# An antibody Fv against a YlmC/YmxH family sporulation protein

The surface this Fv covered on its target, a YlmC/YmxH family sporulation protein from Eubacteriales, was made mostly of strands and their connecting loops, together with the N-terminal segment. It mixed hydrophobic side chains with acidic and basic ones. Every structure and outcome here was computed, and none rests on a binding measurement.

Target sequence: MNISMEQLRYKEVVSLADGTRFGYVGDLEVDTDLGQVTALIIPGRPRLLGLLGREPDRTIPWSAVRRFGEDIVLADLPGQRGD

Starting Fv sequence: VH: QVQLQESGPGLVKPSETLSLTCTVSGGSISGSYYDWGWIRQPPGKGLEWIGSIDVPRNTNYNPSLKSRVTISVDTSKNQFSLKMNSMTAADTAVYYCARELVKKRKGPESKILIYFAYWGQGTLVTVSS VL: QSALTQPPSVSGAPGQRVAISCTGSSANISKGFAVHWYQQLPRTAPKLLIYGTNQRQSGVPDRFSGSQSGTSASLVITGLQPEDEADYFCQSLDFSTQSSVFGTGTKVTVL

Modelled complex:
């Protein structure tokens, strides 16, 4: 089964533990030796419309990706709290 | 409109392996962002989730059944299947296949929605001793 | 907890209000996860009734409503009709086991 980068960019990565939102997929990491995706990249958000720079990019290891939904990627990552 | 239909034997001998197939029509199994699940219901009892297979082909199984269950997908036939080893009389049940939807609730409060929107009609599997 | 707890049965006369509780734990009924409800008429497959805690599936009458608070959820049927006589199951995800879990089931009897 295949998914395009266009489809992927419209999905928000969310913690399976508690629904914490990590942001939208913006890029991929690929192992070119194996031809395999190794991570999803969530671009850092601009601070104050970019005037104070940007937050760091977040790398979601492919091993943490559990499910793809219509508008969501569920990842096995800790949330903000255990609630 | 998506429809699901279970097929397979209605009778299985004890210790043998159950093999069921769910045929999906009115939609593509390979072109969707849906999970595909198996649920069973012993006569007169409640629903028990057996397992699901998702788009990347990850499987999640009910821990109580995990050691003897395999779920697989055949995209060329638009089908997914259940294999359950070492059947006993306690496994006598109606077996349902279902399409599981995975999404989030729109709006400011985020909730994860994982639910079974479409069900097959079910097939009774009897394990005769 | 491998199942969500529901009362075994509830009953009401036509036109009355009945409520069905669904009780779990913080591992399966929580702020981050929605509860869903299924109706099973006699000798038929379950049918999705309420999803996302309180959203009615297409074709479901507005006399059915759902809610969720704490580690519990509730399905309410107002204006009870004879065709509402069925078994009702709640369902959520248990994130500690990554398992879909169903409630024990409630038989609604219309008197």
């Amino acid at each position: 089964m295949n998914i395009s980068m266009e489809q992927l960019r419209y999905k928000e990565v969310v913690s399976l533990a508690d629904g914490t939102r990590f942001g939208y997929v913006g890029d991929l990491e690929v192992d070119t030796d194996l031809g395999q995706v190794t991570a999803l990249i969530i671009p850092g958000r601009p601070r104050l419309l970019g005037l104070l720079g940007r937050e760091p990019d977040r790398t979601i290891p492919w091993s943490a990706v559990r499910r793809f939904g219509e508008d969501i990627v569920l990842a096995d990552l800790p949330g903000q709290r255990g609630d | 409109q998506v429809q699901l239909q279970e097929s397979g034997p209605g009778l299985v001998k004890p210790s043998e392996t159950l093999s069921l197939t769910c045929t999906v029509s009115g939609g593509s199994i390979s072109g969707s962002y849906y999970d595909w699940g198996w649920i069973r219901q012993p006569p007169g009892k409640g629903l028990e989730w057996i397992g699901s297979i998702d788009v990347p082909r990850n499987t999640n199984y009910n821990p109580s059944l995990k050691s003897r269950v395999t779920i697989s997908v055949d995209t060329s036939k638009n089908q997914f299947s259940l294999k359950m080893n070492s059947m006993t009389a306690a496994d006598t049940a109606v077996y349902y296949c279902a399409r599981e939807l995975v999404k989030k609730r729109k709006g400011p409060e985020s909730k994860i929605l994982i639910y079974f929107a479409y069900w097959g009609q079910g097939t009774l599997v009897t394990v005769s001793s | 907890q491998s199942a969500l707890t529901q009362p075994p049965s509830v009953s009401g006369a036509p036109g009355q209000r009945v409520a069905i509780s669904c009780t779990g734990s913080s591992a399966n009924i929580s702020k981050g996860f929605a509860v869903h409800w299924y109706q099973q008429l006699p000798r038929t497959a379950p049918k999705l009734l309420i999803y996302g805690t309180n959203q009615r599936q297409s074709g479901v009458p507005d006399r059915f409503s759902g809610s969720q608070s704490g580690t519990s959820a509730s399905l309410v049927i107002t204006g009870l009709q004879p065709e509402d006589e069925a078994d009702y199951f709640c369902q959520s995800l248990d994130f500690s086991t990554q398992s879909s879990v169903f409630g024990t089931g409630t038989k609604v009897t219309v008197l």

Binder residues are marked HC (heavy chain) or LC (light chain), and unmarked residues belong to the target. Numbering is sequential along each chain. Each trial was made on the baseline, meaning the best design up to that point.

## HC CDR3 and the target's strands

In trial 1, HC I112->E made the Fv a far poorer predicted binder than the starting design. The isoleucine had rested on V14, I72 and L74, a hydrophobic patch on the target's strands. The variant could not be placed reliably, so its contacts were unknown. A carboxylate would probably have to shed water on this patch with little in return.

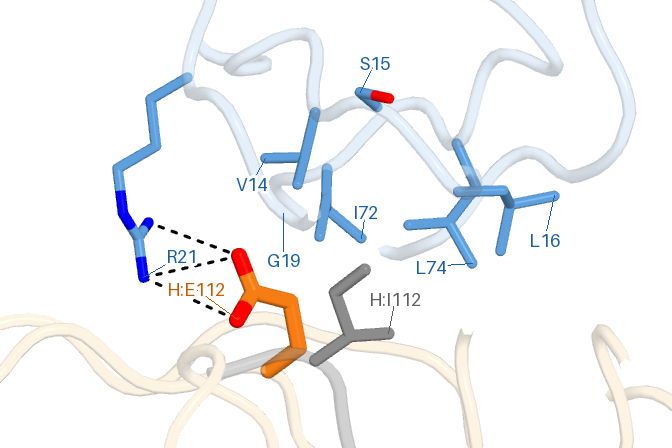
HC I112->E is shown near V14, I72 and L74, with the old side chain gray, the new one orange and target residues blue. Throughout, dashed lines are the polar contacts of just the one model drawn; the description keeps to bonds found in a majority of the models.

What HC V102->G did in trial 2 was sharply reduce predicted binding. The valine had lain against G69 while its backbone hydrogen-bonded to that of E70. Again, no trustworthy pose emerged. Glycine can form the same backbone bond, so the likelier causes were the missing side chain and a more flexible loop.

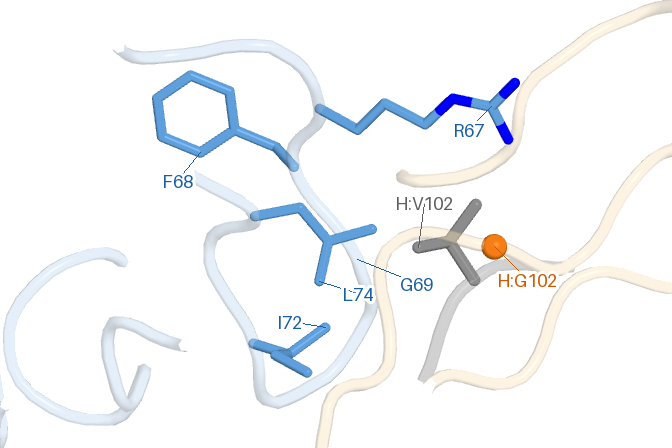
HC V102->G is shown near G69, I72 and L74, with the variant laid onto the earlier design's pose.

## HC CDR1 and LC CDR3

Trial 3 tested HC S32->R, with no expected effect on affinity. The serine had only grazed M1, and the arginine found no stable partner. Next door, HC Y33 lost its hydrogen bond to Q7 and its packing against Q7 and K11, which suggested that those contacts were worth little. The baseline stayed as it was.

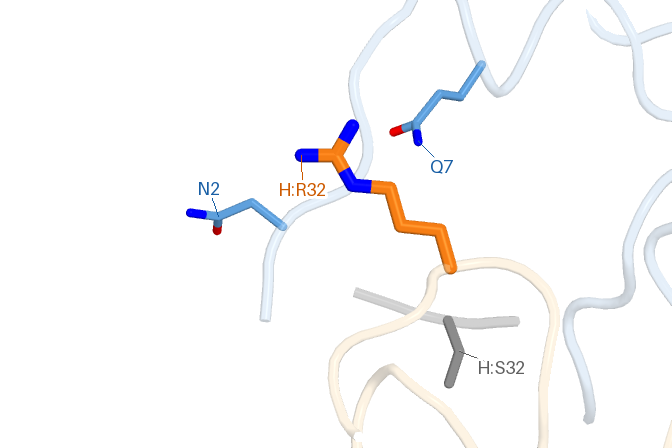
HC S32->R is shown with N2 and Q7.

In trial 4, HC Y33->S with LC F95->Y made the Fv a far better predicted binder. The HC tyrosine had spread across I3, Q7, K11, G69 and E70, whereas the serine just brushed G69 and E70. At LC 95, a faint touch on L16 and A17 became proper packing.

The contacts of HC CDR2 also shifted. HC D54 settled against F68 and hydrogen-bonded to its backbone, and HC N60 took over from HC N58 in bonding to the backbone of R66. HC D35 lost its salt bridge to R67, and HC I112 its contact with V14. Removing a bulky ring may have let the heavy chain seat differently, but neither mutation was tested alone. Both entered the baseline.

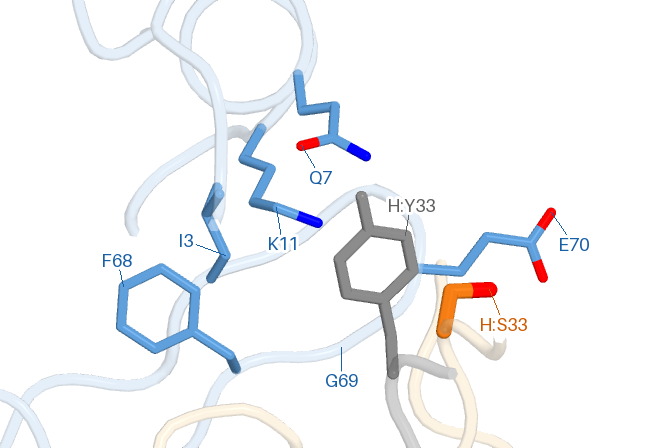
HC Y33->S is shown with I3, Q7, K11, G69 and E70.

What HC G31->F and LC Y95->I did in trial 5 was boost predicted binding, and both were carried forward. HC 31 had no lasting target contact as either residue. The LC isoleucine kept the contact with A17 but gave up L16. Elsewhere, HC V102 reached I72 and L74, and HC K104 came against R21. The mutated residues' own contacts did not explain the gain, which may have come from a closer fit of HC CDR3.

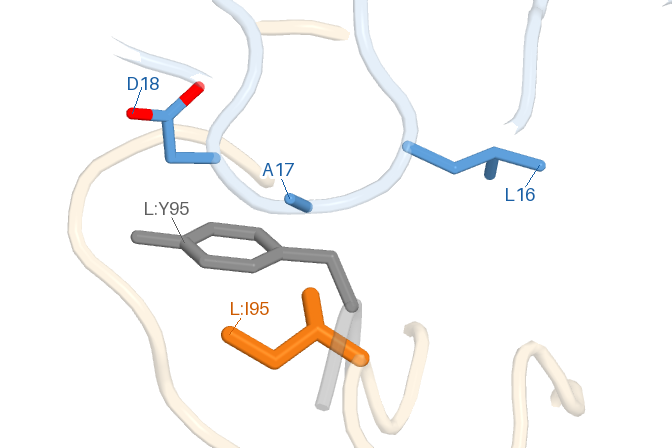
LC Y95->I is shown with L16, A17 and D18.

## HC CDR2 beside F68

Trial 6 combined HC D54->L with HC V55->H, and the predicted effect on affinity was strongly detrimental. The leucine leaned on R67 and lost the aspartate's packing and backbone hydrogen bond at F68. The histidine kept the valine's contact with M1 but not with I3. HC P56 also left I3, and the hydrogen bonds from HC N60 to R66 and from HC S32 to Q7 disappeared. The loop's fit seemed broadly disturbed, and the pair was dropped.

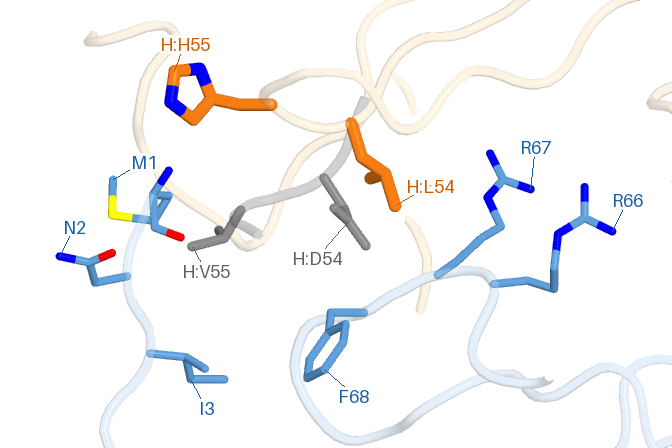
HC D54->L and HC V55->H are shown with M1, I3, R67 and F68.

In trial 7, HC D54->W with HC K103->R made the Fv a far poorer predicted binder than the baseline. The arginine preserved the lysine's salt bridge to E70. The tryptophan, like the leucine before it, lay against R67 and made no bond to F68. HC V55 and HC P56 lost I3, although HC V55 picked up F68 and HC I114 met R67.

Neither mutation was kept. HC 54 was the common factor in these two trials, suggesting that it needed a small polar group able to bond to the target's backbone.

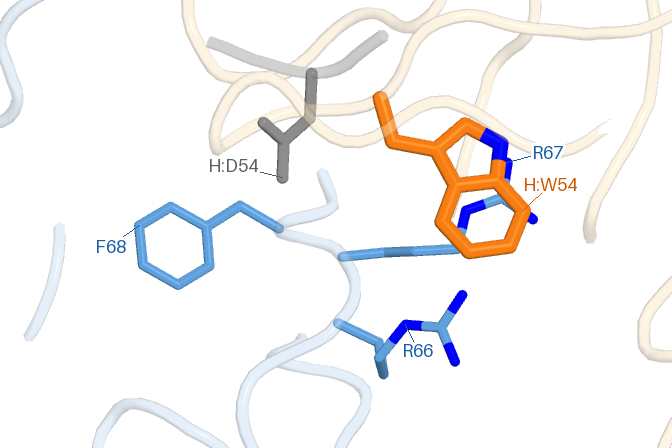
HC D54->W is shown with R66, R67 and F68.

## The charges at E70 and R67

What HC L101->R did in trial 8 was boost predicted binding, and it joined the baseline. The leucine had scarcely reached E70, whereas the arginine formed a salt bridge with it. HC S33 and HC Y34 also closed in on E70, and HC S52 gained a hydrogen bond to R67, while HC S32 lost its bond to Q7. This single mutation owned the gain, plausibly because a polar side chain suited the acidic neighbor better than leucine did.

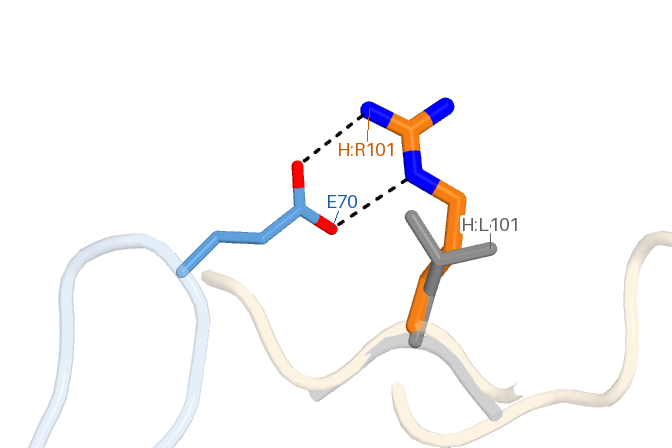
HC L101->R is shown with E70.

Trial 9 paired HC E100->Q with LC I95->M, and the expected effect on affinity was strongly detrimental. The glutamate's salt bridge to R67 became a hydrogen bond. The methionine only skimmed L16, A17 and D18, where isoleucine had sat against A17. HC S52 lost R67 and HC D54 lost F68, and new contacts from HC S110 and HC I112 evidently did not compensate. Removing the charge opposite R67 was a plausible cause, though the methionine could have contributed. Both were discarded.

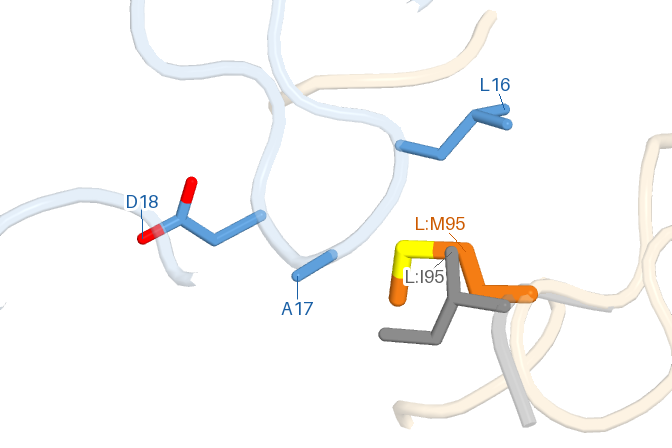
LC I95->M is shown with L16, A17 and D18.

## Around the rim of the interface

In trial 10, HC S33->N with HC P56->V left the Fv an equivalent predicted binder, so the baseline stood. The asparagine stayed against E70 and added a hydrogen bond to K11. The valine kept the proline's contacts with I3 and F68 and also reached W62. HC V55 gained F68 and HC N60 gained R67, but HC S52 lost its bond to R67. The added contacts brought no net benefit.

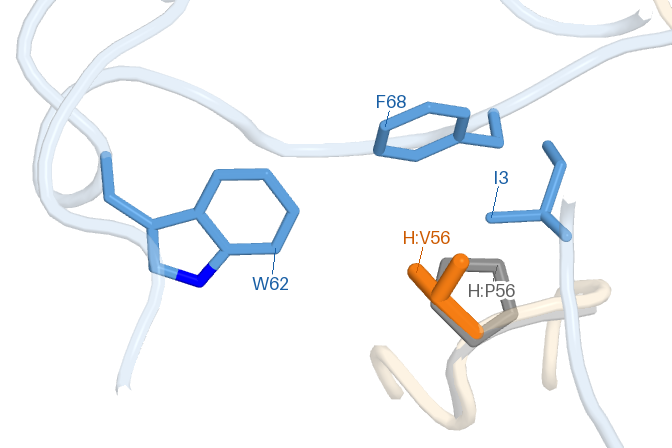
HC P56->V is shown with I3, W62 and F68.

What HC P56->V and HC K103->R did in trial 11 was leave predicted binding about as it was, and neither was adopted. Valine covered I3 and F68 as proline had, and arginine lay along E70 as lysine had. Both swaps appeared conservative, which strengthened the case that the tryptophan had caused the loss in trial 7.

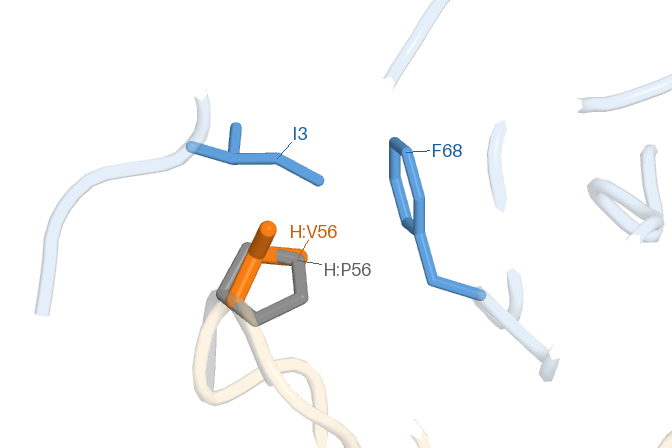
HC P56->V is shown with I3 and F68.

Trial 12 tested HC S33->V with LC L93->Q, and the predicted effect on affinity was detrimental. The valine still touched E70, while the glutamine lost the leucine's slight contact with L16. HC V102 came off L74, LC F33 came off G19, and HC S110 lost a backbone hydrogen bond to R21. A nonpolar group may have suited E70 less well than serine or asparagine, but the LC mutation could equally have loosened the fit. The pair was set aside.

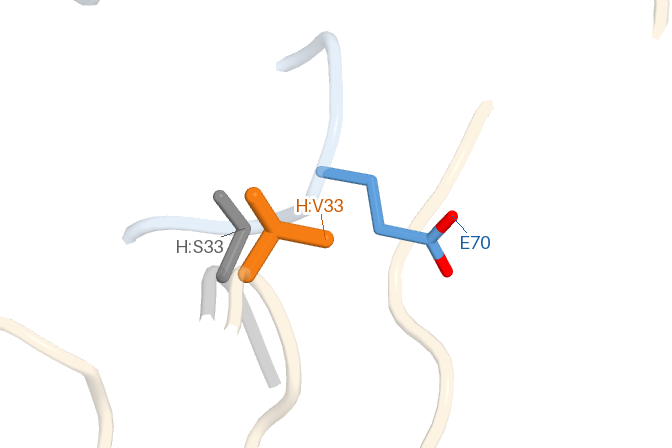
HC S33->V is shown with E70.

In trial 13, HC G107->D with LC F33->D made the Fv a far poorer predicted binder, and neither was retained. The glycine had been in marginal contact with R21, and the phenylalanine had covered L16, D18 and G19. Neither aspartate held on to the target. HC V102 lost I72 and L74 and HC K104 lost R21, although HC I112 gained L74. Replacing an aromatic ring with a negative charge near D18 was a likely cost, but losing the glycine could also have reshaped HC CDR3.

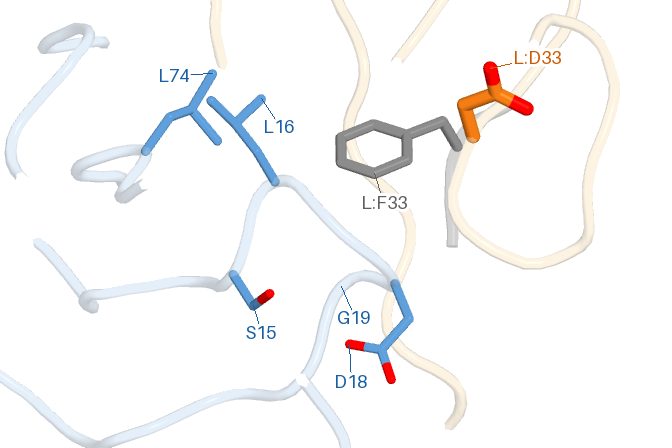
LC F33->D is shown with L16, D18 and G19.

What HC R101->N and HC R105->Q did in trial 14 was leave predicted binding essentially unchanged, so the baseline remained. The asparagine gave up the salt bridge and hardly met E70. At HC 105, a passing contact with R21 became a backbone hydrogen bond. Either the two changes offset each other, or the gain in trial 8 had owed more to replacing leucine with a polar residue than to the salt bridge itself.

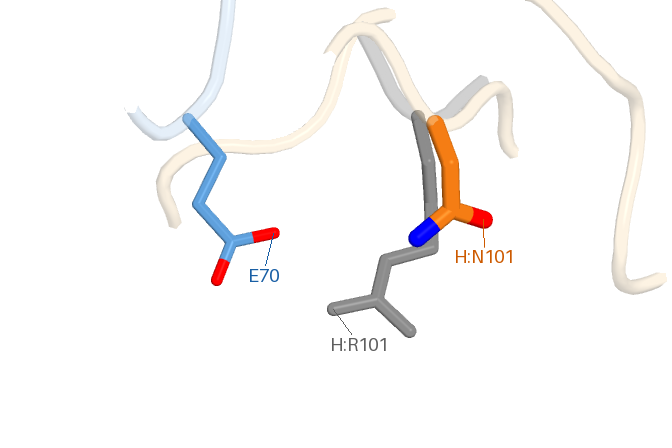
HC R101->N is shown with E70.

Trial 15 tested LC I95->T, with no expected effect on affinity, and the isoleucine was kept. Threonine sat against A17 just as isoleucine had. Both branch at the beta carbon, so a compact shape may have been enough for this contact, even with a hydroxyl present.

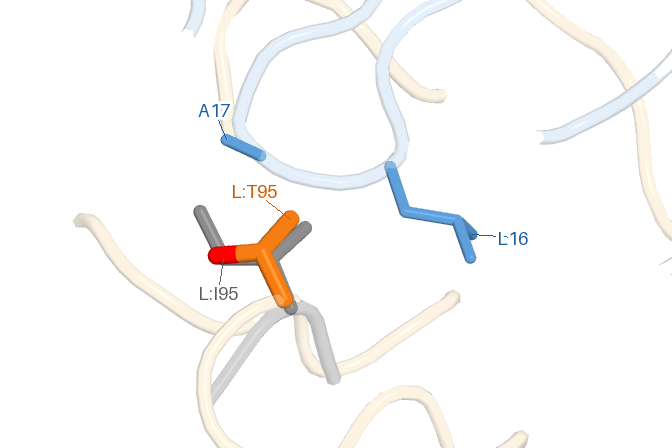
LC I95->T is shown with L16 and A17.

## The whole interface

The best design was the one from trial 8, which differed from the start by HC G31->F, HC Y33->S, HC L101->R and LC F95->I. It was predicted to bind far better than the starting Fv, and its interface was modelled with confidence.

Final Fv sequence: VH: QVQLQESGPGLVKPSETLSLTCTVSGGSISFSSYDWGWIRQPPGKGLEWIGSIDVPRNTNYNPSLKSRVTISVDTSKNQFSLKMNSMTAADTAVYYCARERVKKRKGPESKILIYFAYWGQGTLVTVSS VL: QSALTQPPSVSGAPGQRVAISCTGSSANISKGFAVHWYQQLPRTAPKLLIYGTNQRQSGVPDRFSGSQSGTSASLVITGLQPEDEADYFCQSLDISTQSSVFGTGTKVTVL

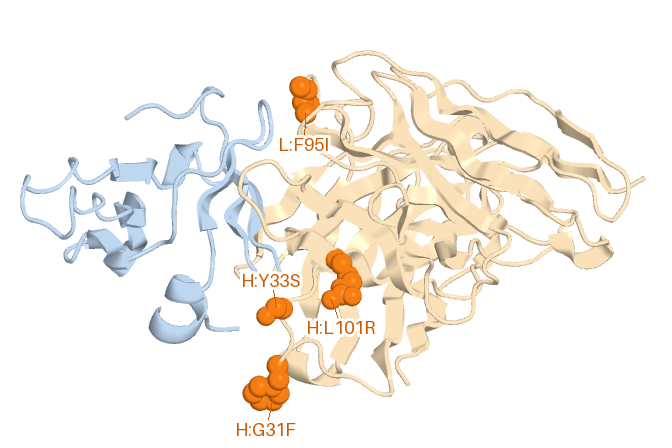
The final complex is shown with the target pale blue, the binder pale orange and the side chains that differ from the start as orange spheres.

The predictions favored hydrophobic cover for V14, I72 and L74, supplied by HC I112 and HC V102, with the latter's backbone bonded to E70. These positions had the most direct evidence, since a single mutation at either was very costly. Paired mutations also pointed to an acid at HC 100 facing R67, a small hydrogen-bonding residue at HC 54 beside F68, and an aromatic ring at LC 33 over L16, D18 and G19. HC K104 bridged to E12 in both the starting and final models but was never varied.

Near E70, the predictions favored polar residues: serine or asparagine at HC 33, and arginine or possibly asparagine at HC 101. They tolerated proline or valine at HC 56, lysine or arginine at HC 103, and isoleucine or threonine at LC 95. They argued against a charge on the hydrophobic patch and glycine at HC 102 and, less directly, against hydrophobic bulk at HC 54, removing the charge at HC 100, and an acid in place of LC F33.